Scientist: The target is a response regulator transcription factor from Carboxylicivirga, possibly one domain of it: MNAATIFKVIIVDDCVAFGQSLQFLLSHMPQYEVLAILSDGKDVIEYPHLAQADLIIMDMSMPIINGVDAGKQINYILPDIKLVAVTQNNDMVCLRELVEAGFRGYVLKHSIVEDLANVLNAVLKNELAFPKELVLRNIL

The starting minibinder is: MKKKRRNKEIIEKIMKIILKAIKALYEVLKKIAKENGESEDEAEKIVLKLLKLYFKLRDFLEKQ

Predicted structure:
């Protein structure tokens, strides 16, 4: 990547404060530009500039089912957009569901400052930012 | 129910206040650095440390 490349990010978050805090964190990473903070998966599908996004960072509430469904729809419509989940749960059953829904990476909420930049960089290189067990099973 | 929804609302309000305070501190630290002819590197380090604590606190409160 070069200094002229700016990656466009959509944040999906049903909690306004979290979305704003994530936007603030990303403002310290000059290669990213936040296009929008949207409140649910329906808003993402209907967002007029969705096709301009390089990344979608989706805050996964518990239960994560609505975010998984939105991820499947986005991955079907625009498979080049890199989906990244922010989650509190790293249980392998939950992570497998994210991978199967088309998510390319995940970040735990409590370590997001430490890990977000590395996860975003990996998914932009077309890598899966998940445990190796899940990566090996899901290479097609 | 109402008690579960009220707890979520309280947590969100607290986290908004904390985030506003972190952002305000960042602006003050940047202003001090500019007045002293210094870079903003220390202000950024301080704010990122505060953001680390912010996200850890948020995770803890949401698990309750």
């Amino acid at each position: 990547m070069n200094a002229a490349t700016i990656f466009k990010v959509i944040i999906v978050d049903d909690c306004v404060a979290f979305g704003q805090s994530l936007q603030f964190l990303l403002s310290h990473m000059p290669q990213y530009e936040v296009l929008a903070i949207l409140s649910d998966g329906k808003d993402v599908i209907e967002y007029p500039h969705l096709a301009q996004a390089d990344l979608i960072i989706m805050d996964m509430s518990m239960p994560i089912i609505n975010g998984v469904d939105a991820g499947k729809q986005i991955n079907y419509i625009l498979p080049d957009i890199k989906l990244v989940a922010v989650t509190q749960n790293n249980d392998m059953v939950c992570l497998r569901e994210l991978v199967e829904a088309g998510f390319r990476g995940y970040v735990l909420k409590h370590s997001i400052v430490e890990d977000l930049a590395n996860v975003l960089n990996a998914v932009l290189k077309n890598e899966l930012a998940f445990p190796k067990e899940l990566v090996l099973r899901n290479i097609l | 129910m109402k008690k579960k929804r009220r707890n979520k609302e309280i947590i969100e309000k607290i986290m908004k206040i904390i985030l506003k305070a972190i952002k305000a501190l960042y602006e003050v630290l940047k202003k001090i650095a500019k007045e002293n002819g210094e870079s903003e590197d220390e202000a950024e380090k301080i704010v990122l440390k505060l953001l680390k604590l912010y996200f850890k606190l948020r995770d803890f409160l949401e698990k309750q």

Colleague: Every structure and outcome here is a computed prediction, untested by experiment.

Scientist: The first trial is Glu12Ile, in the binder's first helix. I need something at least as good as the parent, our best design so far. Does it clear that bar?

Colleague: No, it is predicted to fall short. Neither design has a reliable placement on the target, so contacts cannot say why.

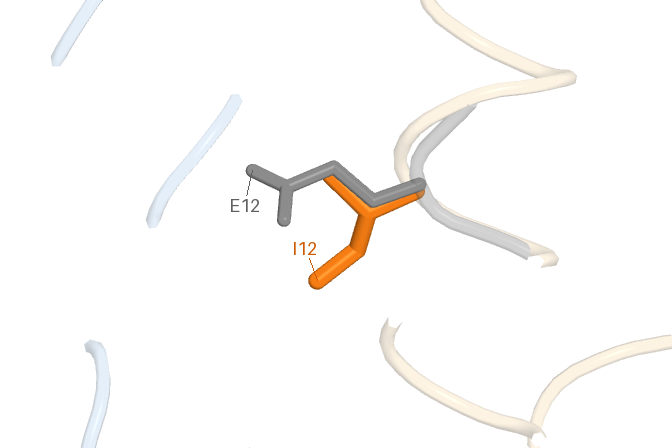
Glu12Ile is overlaid on the variant's pose, with old side chains gray, new ones orange and target residues blue, though none is near enough to draw here. Dashes in these pictures mark polar contacts in a single prediction; the text follows the consensus of the predictions, so the two can differ.

Scientist: With Lys52Trp+Glu62Asn, in the second helix, does the binder become less sticky?

Colleague: Yes, less sticky in the prediction, and its placement stays uncertain.

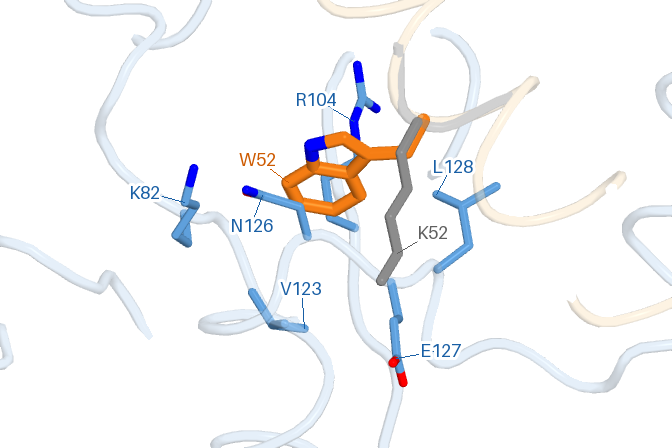
Lys52Trp is shown in the variant's pose near target Arg104, Glu127 and Leu128.

Scientist: Quick check on Glu12Leu+Phe55Gln+Arg58Leu+Glu62Gln, spanning both helices: gain, loss or wash?

Colleague: A predicted loss, with no dependable interface to interpret.

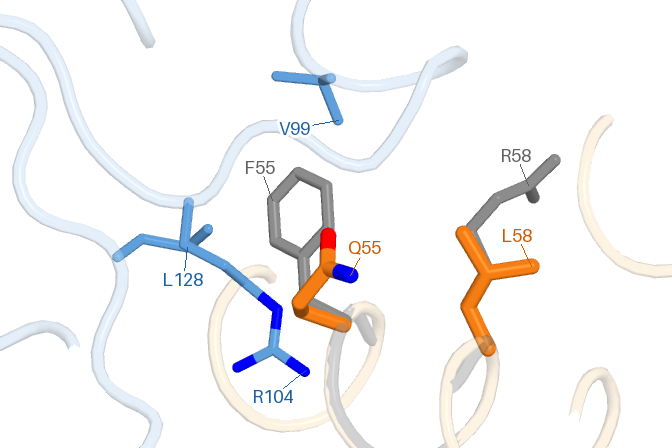
Phe55Gln+Arg58Leu is shown in the variant's pose near target Val99, Arg104 and Leu128.

Scientist: Does the more acidic Lys23Glu+Leu51Ala+Phe55Asp+Glu62Asp reduce affinity?

Colleague: Yes, it reduces predicted affinity, and the binder still finds no definite site.

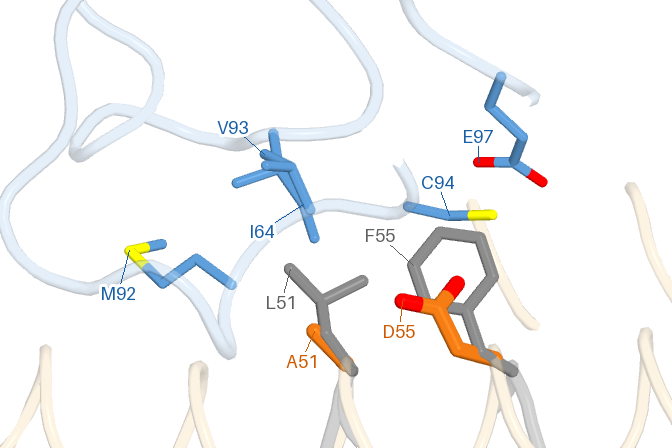
Leu51Ala+Phe55Asp is shown in the variant's pose near target Ile64, Met92 and Val93.

Scientist: Were the second helix to carry Tyr54Ser+Glu62Lys, how would the binder fare?

Colleague: Likely worse than the parent. Its modelled position remains doubtful.

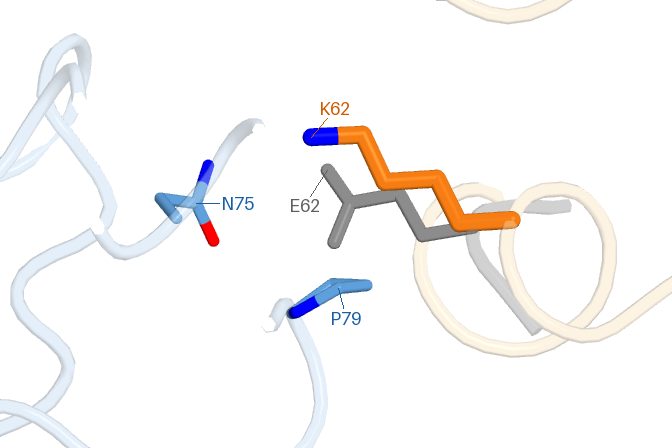
Glu62Lys is shown in the variant's pose near target Asn75 and Pro79.

Scientist: True or false: Glu44Arg+Leu48Val+Glu62Pro+Lys63Arg, along that helix, weakens binding.

Colleague: True, as modelled. Proline can disrupt a helix, but its effect isn't isolated, and the pose is unreliable.

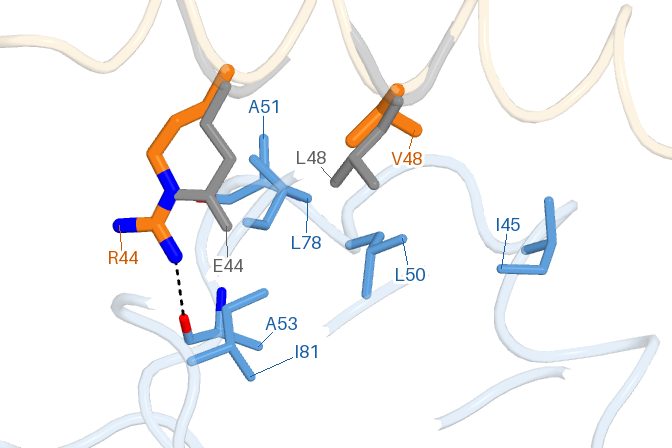
Glu44Arg+Leu48Val is shown in the variant's pose near target Ile45, Leu50 and Leu78.

Scientist: Does Phe55Asn+Glu62Met at least match the parent?

Colleague: No, it is predicted to fall short, again without trustworthy contacts.

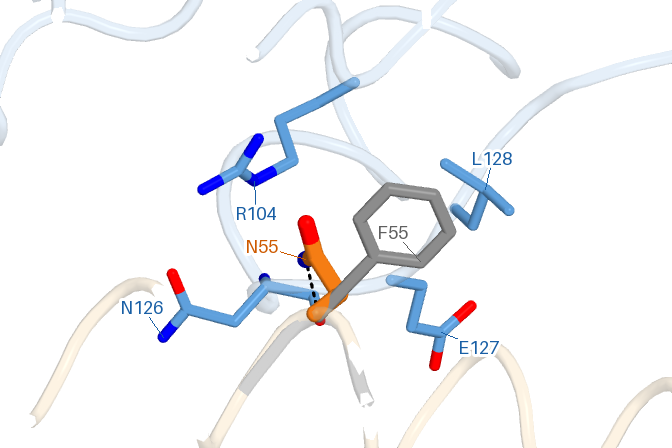
Phe55Asn is shown in the variant's pose near target Arg104, Asn126 and Leu128.

Scientist: Does the charge reversal Glu62Arg alone make the binder less sticky?

Colleague: Yes, it is expected to be less sticky, with its placement unresolved. The starting design remains the parent.

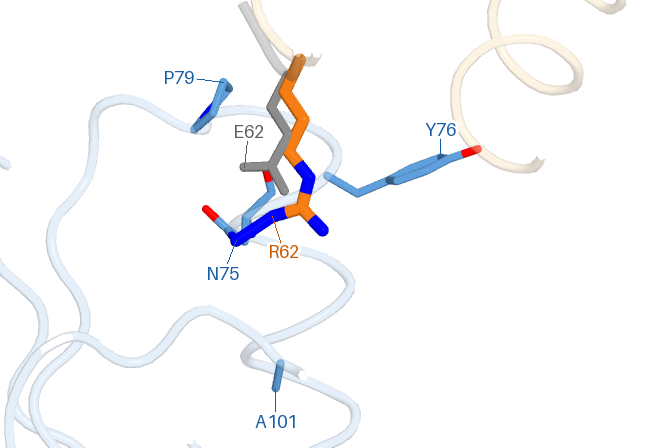
Glu62Arg is shown in the variant's pose near target Asn75, Tyr76 and Pro79.

Scientist: Tyr54Glu replaces a second-helix aromatic with no established partner. Gain, loss or wash?

Colleague: A predicted gain, and it becomes the parent. The binder now takes a credible pose, with Glu54 hydrogen-bonding to target Ser21. A carboxylate is a good acceptor for a serine hydroxyl, which may help position the helix.

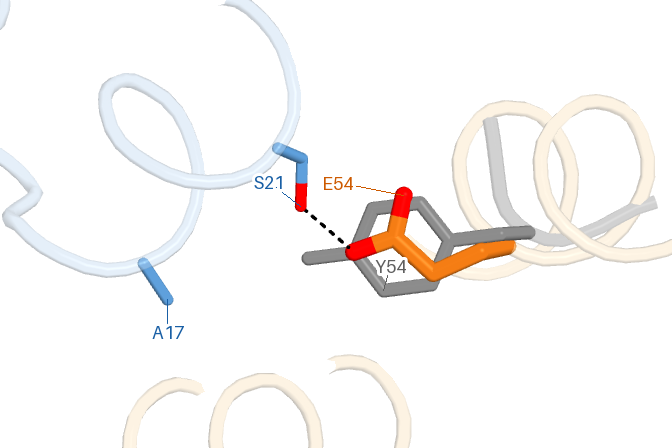
Tyr54Glu is shown with target Ala17 and Ser21.

Scientist: In the first helix, binder Lys8 forms a salt bridge with target Asp14, while binder Glu12 rests against target Cys15 and hydrogen-bonds to the backbone of target Val16. Does Lys8Leu+Glu12Asp reduce affinity?

Colleague: No, it raises predicted affinity, and both replacements carry forward. Leu8 has no lasting contact, and the shorter Asp12 bonds to the backbone of target Ala17. Binder Arg58 leaves that alanine and approaches the like-charged target Lys109, while binder Asp59 and Lys63 lose contacts with target Gln88. These changes don't readily explain the improvement.

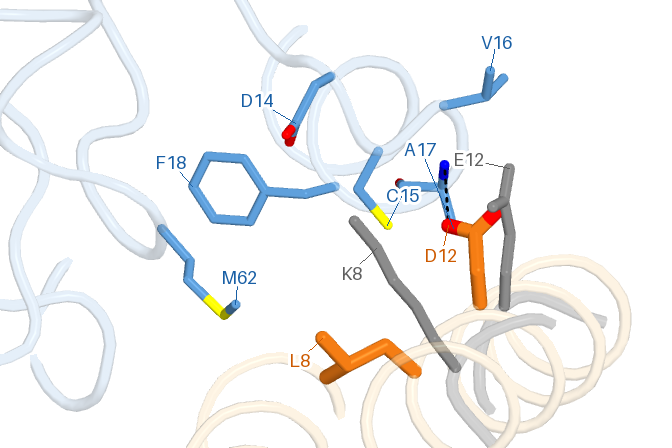
Lys8Leu+Glu12Asp is shown with target Asp14, Cys15, Val16 and Ala17.

Scientist: Binder Leu8 has no steady partner, Met15 grazes target Ala17, and Lys16 lies against target Val16 and Ala17. In the binder's second helix, Glu44 touches and hydrogen-bonds to target His28. How would Leu8Lys+Met15Gln+Lys16Leu+Glu44Thr fare?

Colleague: Far better in the prediction, making it the new parent. The restored Lys8 has no steady contact, Gln15 and Leu16 both sit against target Ala17, and Thr44 meets target His28 without the hydrogen bond.

Elsewhere, binder Ile22, Leu51 and Phe55 gain packing against target Phe24, Val113 and His110, respectively. Binder Asp12 loses its bond to the target backbone, and binder Lys56 and Arg58 stop packing against target His110 and Phe18, respectively. The helices may be seating their nonpolar faces more snugly, though no single replacement can take the credit.

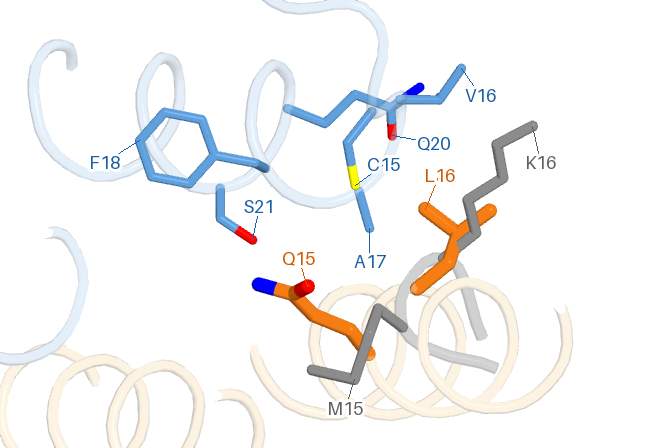
Met15Gln+Lys16Leu is shown with target Val16, Ala17 and Gln20.

Scientist: Binder Glu54 hydrogen-bonds to target Ser21. True or false: Glu54His weakens binding.

Colleague: True, predicted binding weakens, so the parent stays. His54 keeps the bond, but binder Gln15, Ile22 and Leu51 lose their packing against target Ala17, Phe24 and Val113, respectively. Perhaps the rigid ring can make that bond only by shifting the helices, whereas flexible glutamate accommodates the surrounding fit.

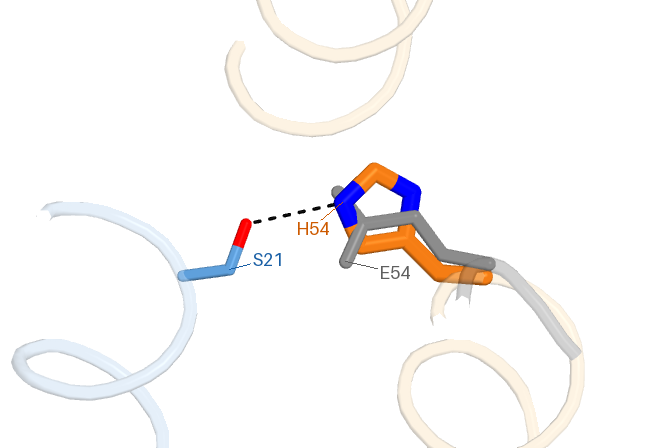
Glu54His is shown with target Ser21.

Scientist: Binder Asp12 brushes target Cys15 and Ala17, and binder Glu54 bonds to target Ser21. Binder Lys52 and Lys56 form salt bridges with target Glu114; the former also touches target Val113, and the latter bonds to the backbone of target His110. Does Asp12Gln+Lys52Phe+Glu54Asp+Lys56Arg clear the parent's bar?

Colleague: No, it is predicted to fall far short, and the pose becomes unreliable. Phenylalanine cannot form a salt bridge, and aspartate may be too short to reach the serine, but these effects aren't separated.

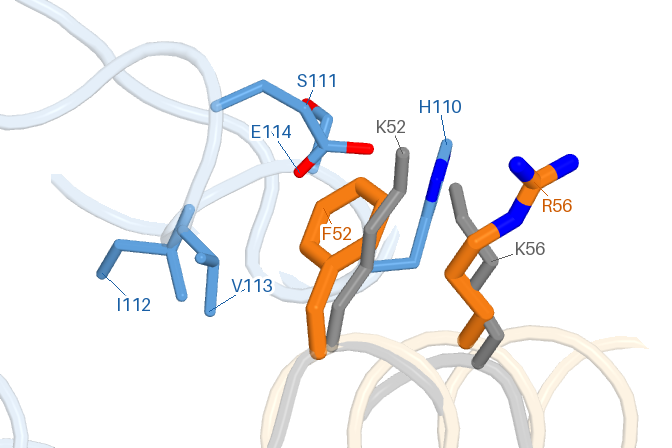
Lys52Phe+Lys56Arg is overlaid on the parent's pose beside target His110, Val113 and Glu114.

Scientist: Binder Leu19 lies across target Gln20, Ser21 and Phe24. Binder Lys23 also touches that ring, Lys52 pairs with target Glu114, and binder Glu62 meets target Gln88. With Leu19Ala+Lys23Arg+Lys52Arg+Glu62Ser, is the binder less sticky?

Colleague: Yes, far less sticky as modelled, with no dependable placement. The arginines preserve charge, so losing leucine's nonpolar bulk is a plausible cause, though any of these replacements could contribute.

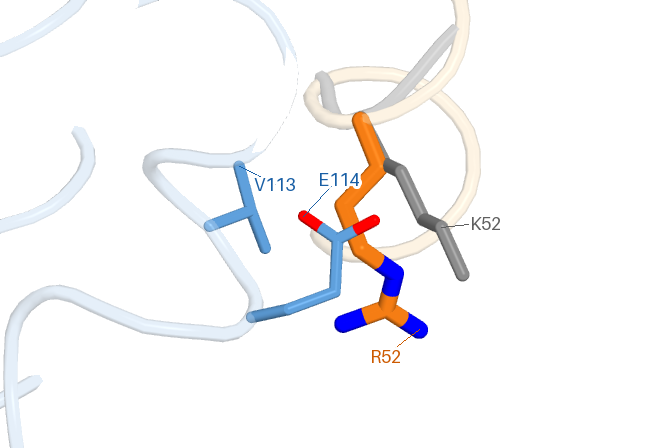
Lys52Arg is overlaid on the parent's pose beside target Val113 and Glu114.

Scientist: Binder Leu16, Val47 and Lys52 contact target Ala17, Phe24 and Glu114, respectively. Binder Asp59 hydrogen-bonds to target Gln88 and leans on target His110. Leu16Thr+Val47Leu+Lys52Tyr+Asp59Gln: gain, loss or wash?

Colleague: A large predicted loss, leaving no reliable pose. Tyrosine removes a charge facing the target's glutamate, and leucine might crowd its phenylalanine, but both explanations are inferences from the parent.

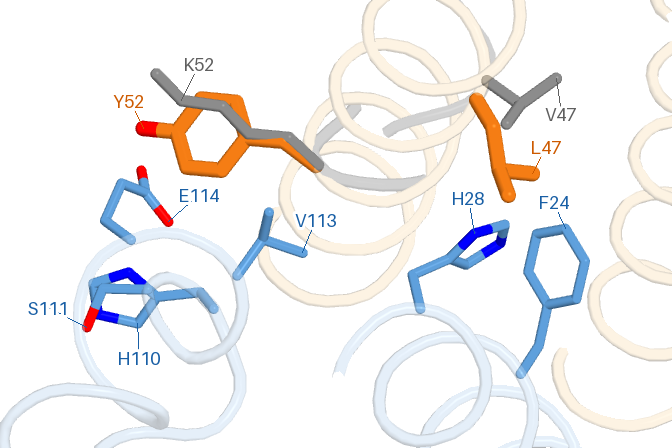
Val47Leu+Lys52Tyr is overlaid on the parent's pose beside target Phe24, His28, Val113 and Glu114.

Scientist: Binder Lys13 and Lys31, in the first helix, have no steady target partners, while Asp59 and Glu62 in the second both meet target Gln88. Does Lys13Arg+Lys31Glu+Asp59Tyr+Glu62Lys reduce affinity?

Colleague: Yes, computed affinity drops sharply. Arg13 and Glu31 remain unengaged. Tyr59 rests against target Gln88 and His110 without aspartate's hydrogen bond, and binder Lys62 only skims that glutamine. Binder Val47 and Phe55 also lose packing against target Phe24 and His110, respectively. This edge may prefer compact acidic groups, with bulkier ones disturbing the fit farther along the helix.

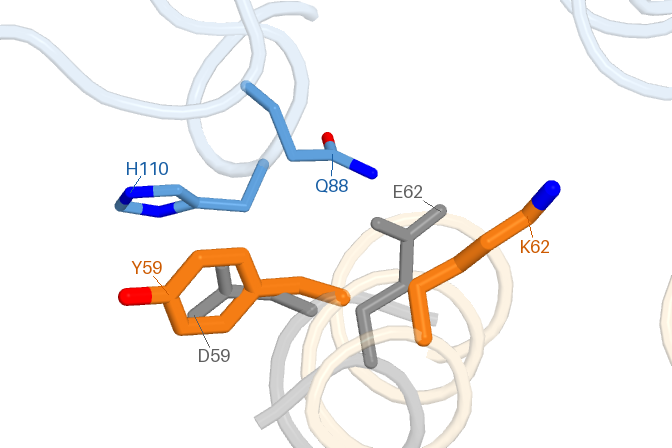
Asp59Tyr+Glu62Lys is shown with target Gln88 and His110.

Scientist: Binder Asp12 makes only glancing contact, while Phe55 nestles among target Phe18, Ser21, His110, Ile112 and Val113. Were the binder to carry Asp12Met+Phe55Ser, how would it fare?

Colleague: Far worse than the parent, by prediction, and without a convincing pose. Small, polar serine probably leaves that largely hydrophobic pocket unfilled, although Met12 may share the blame.

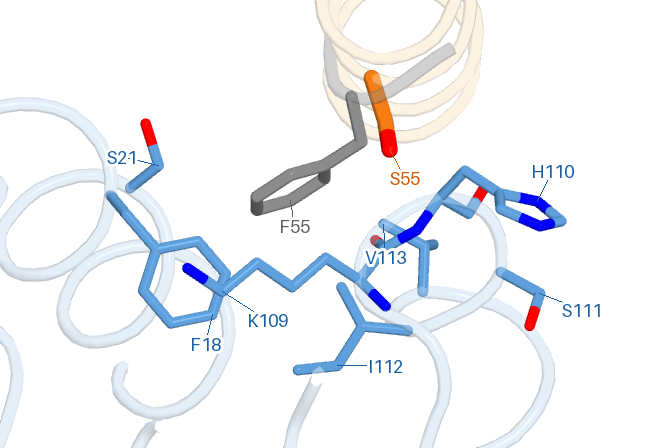
Phe55Ser is overlaid on the parent's pose beside target Phe18, Ser21, His110, Ile112 and Val113.

Scientist: Which design is best overall?

Colleague: The one carrying Glu12Asp+Met15Gln+Lys16Leu+Glu44Thr+Tyr54Glu, predicted to be far better than the start, with a confidently modelled interface: MKKKRRNKEIIDKIQLIILKAIKALYEVLKKIAKENGESEDEATKIVLKLLKLEFKLRDFLEKQ

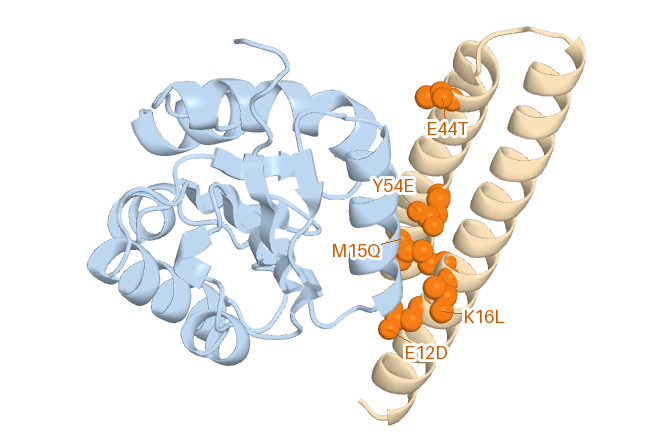
The final complex shows the target in pale blue and the binder in pale orange, with side chains that differ from the start as orange spheres.

Scientist: What does this target want from a binder?

Colleague: The predictions favor two helices sharing a nonpolar face. On the binder, that means aromatic Phe55 in the pocket by target Phe18 and Ile112, and aliphatic side chains at binder positions 19, 22, 47 and 51 around target Phe24. Uncharged binder Gln15 and Leu16 by target Ala17, with binder Thr44 by target His28, are favored as a group.

Polar partners frame that face. Binder Glu54, bonding to target Ser21, has the clearest individual support. Binder Lys52 and Lys56 complement target Glu114, and binder Asp59 offers an acceptor to target Gln88.

The predictions argue against tyrosine or histidine at binder position 54. Less certainly, since those replacements come in groups, they also argue against shrinking the binder's Leu19 or Phe55, putting an aromatic in place of Lys52, or giving up the acids at 59 and 62.